Designing a Minibinder Against a DUF1971 Domain-Containing Protein

The target was a DUF1971 domain-containing protein from Pseudomonadota; the sequence used may be one domain of it.
Target sequence: MSIPDHLPPGVEAYARSPEFSSDKLPAKLQAGHATKAGTWGLLHVLEGAVLYSLEPPHVGERLVRVGETVVIESEVAHHVKFVEPGRMFVEFYRASKPKQ
The binder was an 83-residue minibinder.
Starting binder sequence: QRAKQESQQASEFAQQMMRQIERDGMEEVDEDILDFYLAAFAENAKAAGVSPDEEERFEEEIRRWFRQFKRRLRLLRLLRRRQ

The target site combined two strand segments (Glu12 to Arg16, and Val90, Phe92 and Arg94), a short helical stretch (Ala27 to Leu29) and nearby loops. It offered a greasy patch around Phe20, Leu29 and Phe92, several prolines, and positive charges at Arg16, Lys24, Lys28, Lys36 and Arg94. The binder met it with the loop at positions 25 to 30 and with its second helix, which followed directly. In the starting model, the binder's Phe36 sat in the greasy patch, while Glu28 formed a salt bridge with the target's Arg94.

Every structure and every verdict on binding below was computed; no experiment stands behind them. Each variant was compared with the baseline, meaning the best design so far.

1. The first variant carried Ala47→Arg, late in the second helix. Regarding the target, it was predicted to be as good a binder as the baseline, which stayed unchanged. Ala47 had made only marginal contact with the target's Lys24. Arg47 lay against Lys24 and hydrogen-bonded to the backbone of the target's Asp23. Placing a positive side chain beside a positive lysine may have offset that gain.

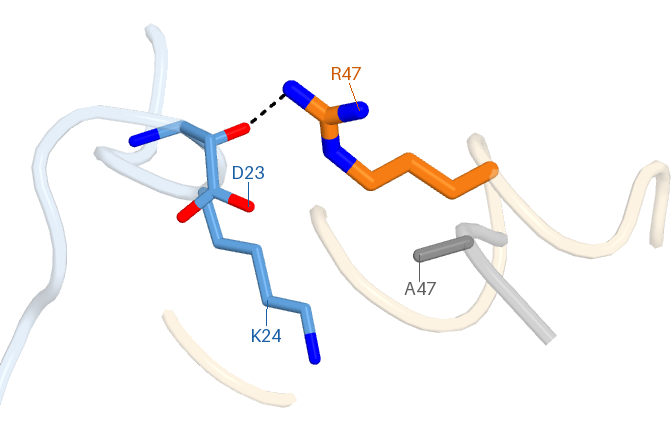
This close-up shows Ala47→Arg near the target's Asp23 and Lys24, with the old side chain in gray, the new one in orange and the target's residues in blue. Here and below, any dashes link polar atoms that lie close in one sampled model; a bond that most other predictions lack is treated as absent in the text.

2. The next mutation was Ile33→Val, on the face of the second helix turned toward the target's strands. According to the prediction, it made the binder far better at holding the target, and Val33 was carried forward. Ile33 had touched the target's Ala15 and Phe92; Val33 kept both and added Tyr14. Nearby, Glu28 gained a backbone-to-backbone hydrogen bond with Tyr14, and Asp32 exchanged its salt bridge with Lys36 for a hydrogen bond to Thr39. Perhaps the slightly smaller side chain let the surfaces fit together more closely.

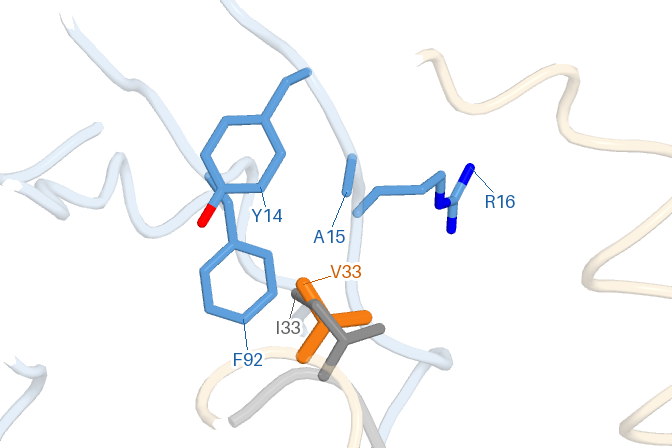
This close-up shows Ile33→Val with the target's Tyr14, Ala15, Arg16 and Phe92.

3. Two mutations came together: Glu27→Lys in the loop and Glu54→Ile in the third helix. Swap in both, and the binder ended up a stronger one by prediction, so both joined the baseline. Residue 27 kept its contact with the target's Tyr14 and its backbone-to-backbone hydrogen bond there, while residue 54 touched nothing on the target before or after. Replacing a negative charge near the target's Glu12 may have helped, but the pair was never separated, so neither mutation can claim the gain.

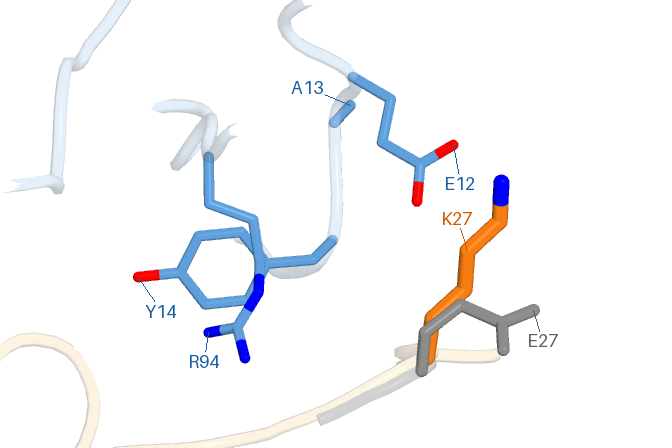
This close-up shows Glu27→Lys with the target's Glu12, Ala13, Tyr14 and Arg94.

4. Gly25→Asn changed the start of the loop. Regarding the target, this variant was predicted to be a far worse binder than the baseline, and it was dropped. Gly25 had made no lasting contact. Asn25 touched the target's Ala15 and hydrogen-bonded to the backbone of Arg16, yet Met26 lost its contacts with those same two residues, and Lys27 lost its backbone hydrogen bond with Tyr14. The likely problem was size: a side chain where there had been none seems to have displaced its neighbors.

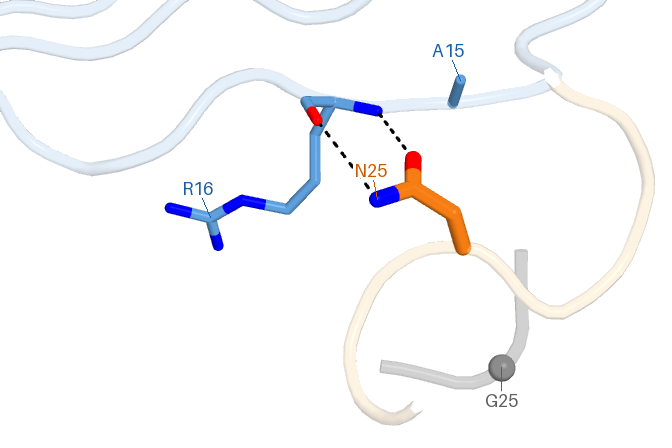
This close-up shows Gly25→Asn with the target's Ala15 and Arg16, the old binder being laid onto the new pose.

5. Ala39→Asp fell in the second helix, opposite the target's Pro26 and Lys28. According to the prediction, it made the binder worse at holding the target, and Ala39 was kept. Asp39 still touched Pro26 and gained a salt bridge with Lys28. On paper that looks attractive, but the cost of pressing a charged group against proline may have outweighed it.

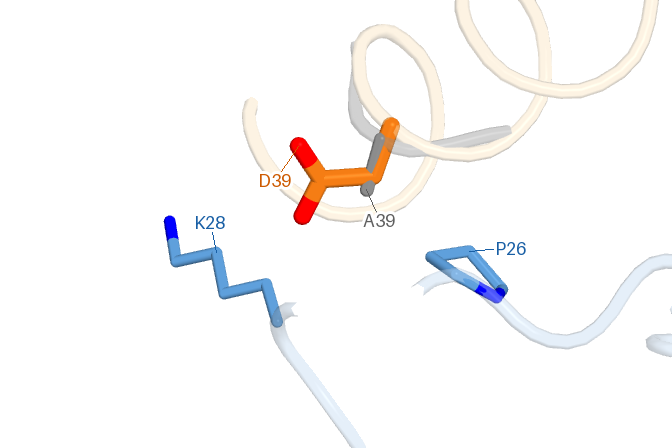
This close-up shows Ala39→Asp with the target's Pro26 and Lys28.

6. Asp32→Glu and Val33→Glu were made together at the start of the second helix. Swap in both, and the binder ended up far weaker by prediction; neither was kept. Asp32 had hydrogen-bonded to Thr39 and to the backbone of Lys36 on the target; Glu32 had only Lys36, through a salt bridge. Glu33 hydrogen-bonded to the target's Tyr14 but lost Ala15, and the loop's backbone hydrogen bonds with Tyr14 disappeared. A charged side chain against Phe92 was probably a poor match, though the two effects cannot be separated.

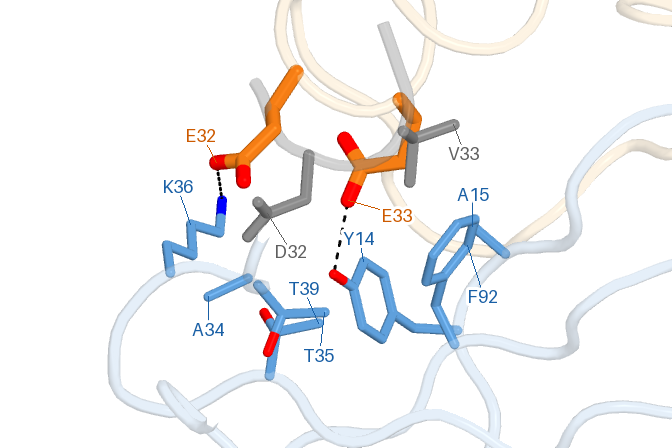
This close-up shows Asp32→Glu and Val33→Glu with the target's Tyr14, Ala15, Ala34, Thr35, Lys36, Thr39 and Phe92.

7. Phe36→Leu altered the residue in the greasy patch. Regarding the target, the variant was predicted to be about as good a binder as the baseline, which stayed as it was. Leu36 kept Ser17, Phe20, Leu29 and Phe92 on the target, losing only Val90. Leucine is smaller but still greasy, which may be why it was tolerated.

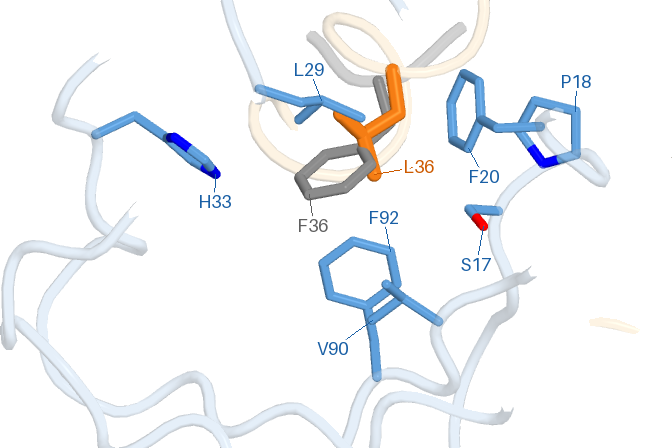
This close-up shows Phe36→Leu with the target's Ser17, Pro18, Phe20, Leu29, His33, Val90 and Phe92.

8. This variant paired Glu28→Gln in the loop with Glu43→Ser in the second helix. According to the prediction, the pair made the binder far worse at holding the target, and it was rejected. Gln28 still touched the target's Arg94 but lost the salt bridge and its links to Tyr14. Ser43 hydrogen-bonded to the backbone of Lys24 and kept Pro26. Removing two negative charges near Arg94 and Lys24 plausibly hurt, in unknown shares.

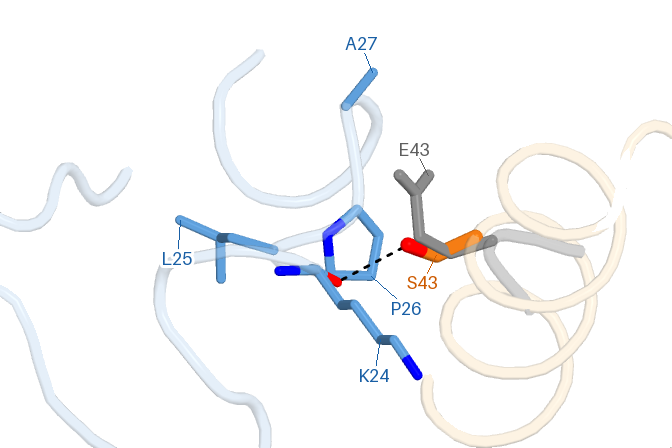
This close-up shows Glu43→Ser with the target's Lys24, Leu25, Pro26 and Ala27.

9. Asp30→Glu changed the end of the loop. Swap it in, and the binder ended up far weaker by prediction, so Asp30 stayed. Asp30 had touched and hydrogen-bonded to the target's Tyr14; Glu30 gave that up for a salt bridge with Arg94. The charge was the same, so the extra length was probably what mattered. Lys27 and Glu28 also lost their side-by-side contact with Tyr14.

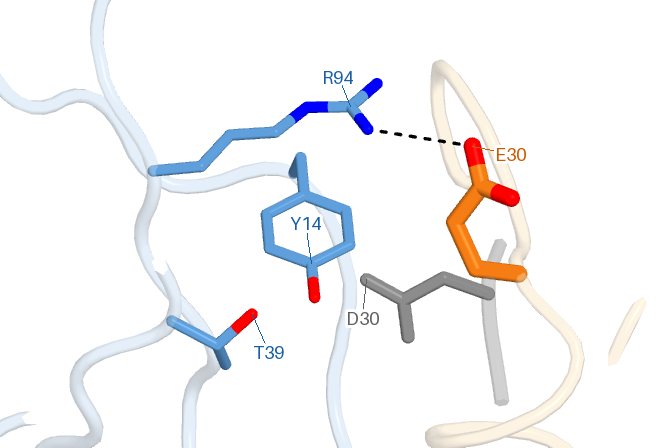
This close-up shows Asp30→Glu with the target's Tyr14, Thr39 and Arg94.

10. Glu31→Asp and Tyr37→Lys were both in the second helix. Regarding the target, this variant was predicted to be a far worse binder than the baseline, and neither mutation was kept. Asp31 gained a salt bridge with the target's Lys36. Tyr37 had touched Ser17 and Pro18 and hydrogen-bonded to the backbone of Arg16; Lys37 kept only Pro18. Losing the aromatic ring and its hydroxyl may explain much of the drop, but the pair was not split.

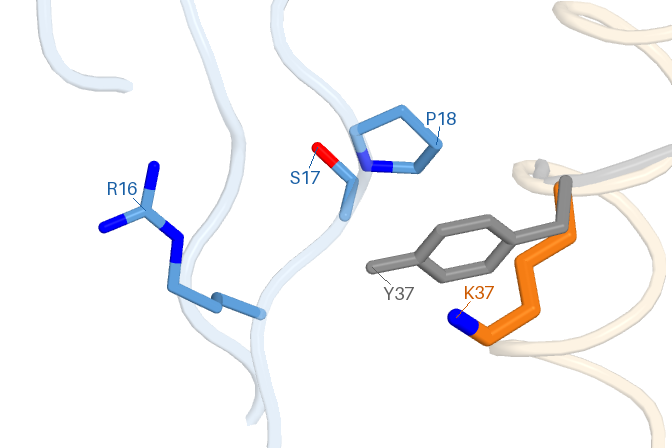
This close-up shows Tyr37→Lys with the target's Arg16, Ser17 and Pro18.

11. Glu28→Gln returned, now alongside Glu43→Leu. According to the prediction, the combination made the binder far worse at holding the target, and it was not adopted. Leu43 touched the target's Lys24, Leu25 and Pro26, one residue more than Glu43 had. Gln28 again lacked the salt bridge with Arg94. The added greasy contact evidently did not compensate, perhaps because two negative charges were gone.

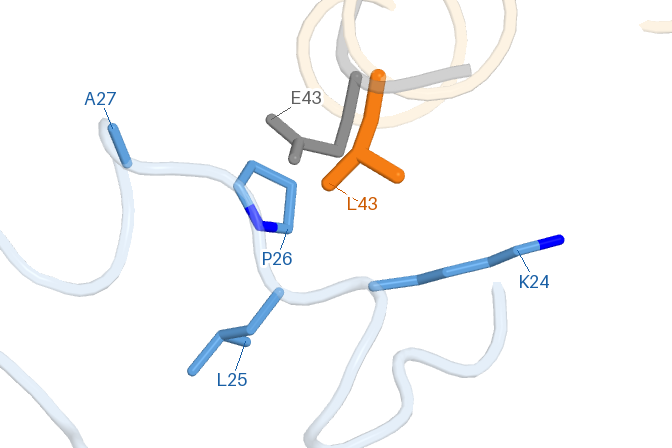
This close-up shows Glu43→Leu with the target's Lys24, Leu25, Pro26 and Ala27.

12. Here Glu28→Lys was joined by Phe36→Met. Swap in both, and the binder ended up far weaker by prediction; the baseline held. Met36 touched the same five target residues as Phe36. Lys28 kept Tyr14 but lost Arg94, which is also positive. Like charges repel, so Lys28 is the likelier culprit, although neither mutation was tried alone.

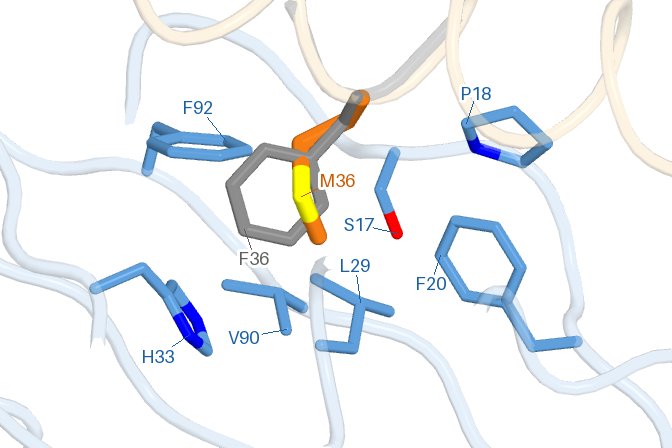
This close-up shows Phe36→Met with the target's Ser17, Pro18, Phe20, Leu29, His33, Val90 and Phe92.

13. Met26→Glu in the loop was combined with Phe36→Leu. Regarding the target, the variant was predicted to be a far worse binder than the baseline, and it was set aside. Met26 had rested against the target's Ala15 and Arg16; Glu26 held neither. Leu36 now reached only Phe92. Since Phe36→Leu alone had been nearly neutral, the loss points to Glu26, or to the two acting together.

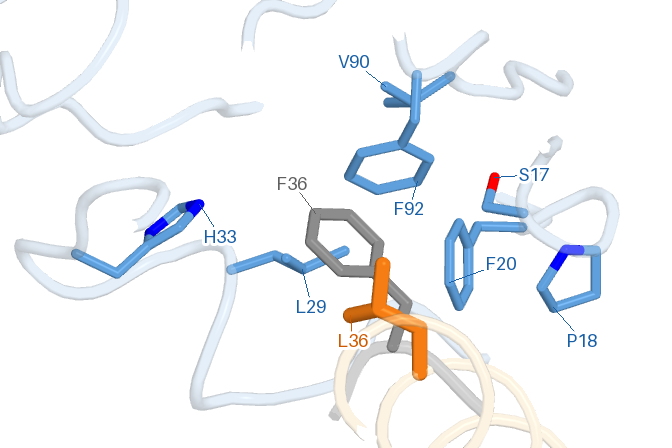
This close-up shows Phe36→Leu with the target's Ser17, Pro18, Phe20, Leu29, His33, Val90 and Phe92.

14. Phe36→Trp was paired with Ala39→Asp. According to the prediction, the two made the binder far worse at holding the target, and neither was kept. Trp36 touched the same target residues as Phe36, and Asp39 formed its salt bridge with Lys28. Asp32, however, lost Thr39. Ala39→Asp had already done harm alone; the bulk of tryptophan may have added to it, but these contacts do not settle the matter.

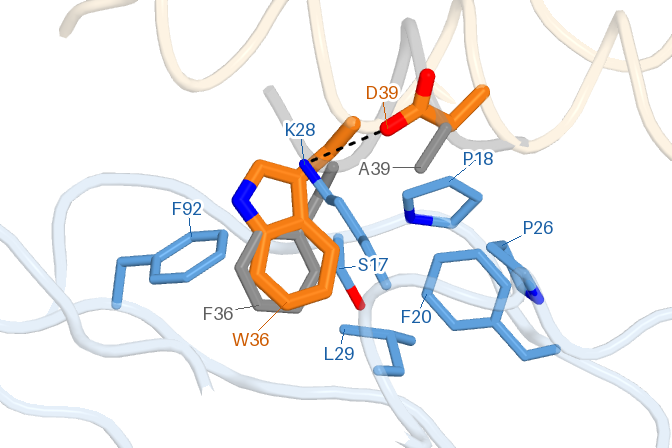
This close-up shows Phe36→Trp and Ala39→Asp with the target's Ser17, Pro18, Phe20, Pro26, Lys28, Leu29 and Phe92.

15. Asp30→Tyr revisited the end of the loop. Swap it in, and the binder ended up far weaker by prediction, leaving Asp30 in place. Tyr30 touched the target's Tyr14 and Arg94 and hydrogen-bonded to Arg94, but the hydrogen bond to Tyr14 was gone. Met26 lost Arg16, and Lys27 lost Tyr14. The much larger side chain probably disturbed the loop.

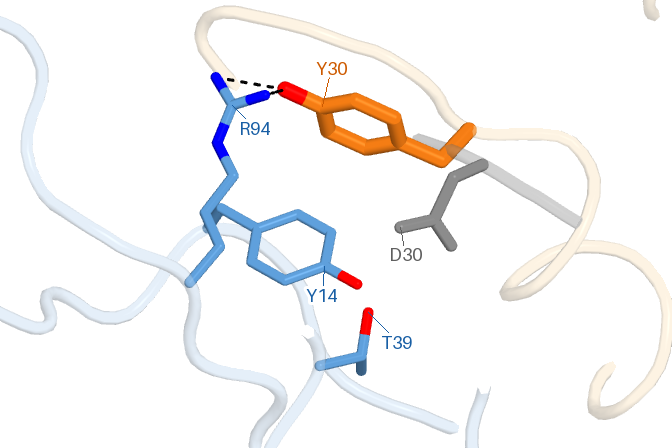
This close-up shows Asp30→Tyr with the target's Tyr14, Thr39 and Arg94.

16. Met26→Asp was combined with Asp32→Ile. Regarding the target, this variant was predicted to be a far worse binder than the baseline, and it was discarded. Asp26 lost the target's Ala15 and Arg16. Ile32 still touched Lys36 and Thr39 but made no hydrogen bonds, as expected of a purely greasy side chain. Either change could have contributed.

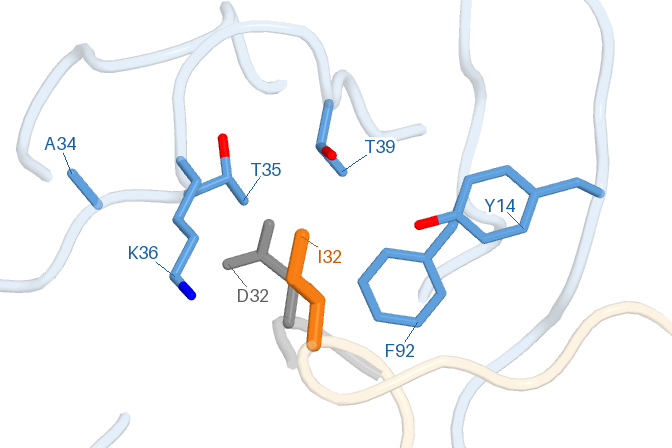
This close-up shows Asp32→Ile with the target's Tyr14, Ala34, Thr35, Lys36, Thr39 and Phe92.

The overall best design was therefore the starting binder with Ile33→Val, Glu27→Lys and Glu54→Ile, predicted to be far better than the start.
Final binder sequence: QRAKQESQQASEFAQQMMRQIERDGMKEVDEDVLDFYLAAFAENAKAAGVSPDIEERFEEEIRRWFRQFKRRLRLLRLLRRRQ

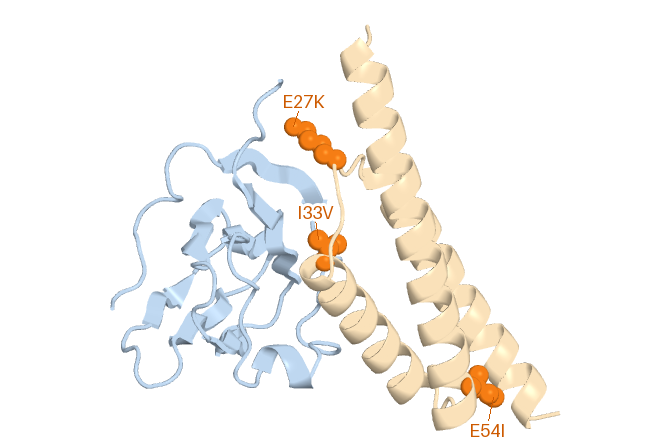
This view shows the whole final complex, with the target in pale blue, the binder in pale orange and the side chains that differ from the start as orange spheres.

What did this target want from a binder? The predictions favored a compact loop held against Tyr14: glycine at 25 rather than asparagine, and aspartate at 30 rather than a longer or bulkier residue. They favored valine at 33 over isoleucine, and a greasy residue at 36, where leucine did about as well as phenylalanine. At 39, small alanine outdid aspartate, despite the latter's salt bridge.

Other lessons are less certain because the mutations came in pairs. Methionine at 26 looked better than an acid, glutamate at 28 suited Arg94, aspartate at 32 suited Lys36 and Thr39, and tyrosine at 37 suited the stretch from Arg16 to Pro18. Glutamate at 43 also seemed worth keeping beside Lys24. Lysine at 27 arrived with a gain it may not have caused. Above all, a new hydrogen bond or salt bridge was no guarantee of a better prediction: several variants gained one while losing contacts around Tyr14 and Arg16.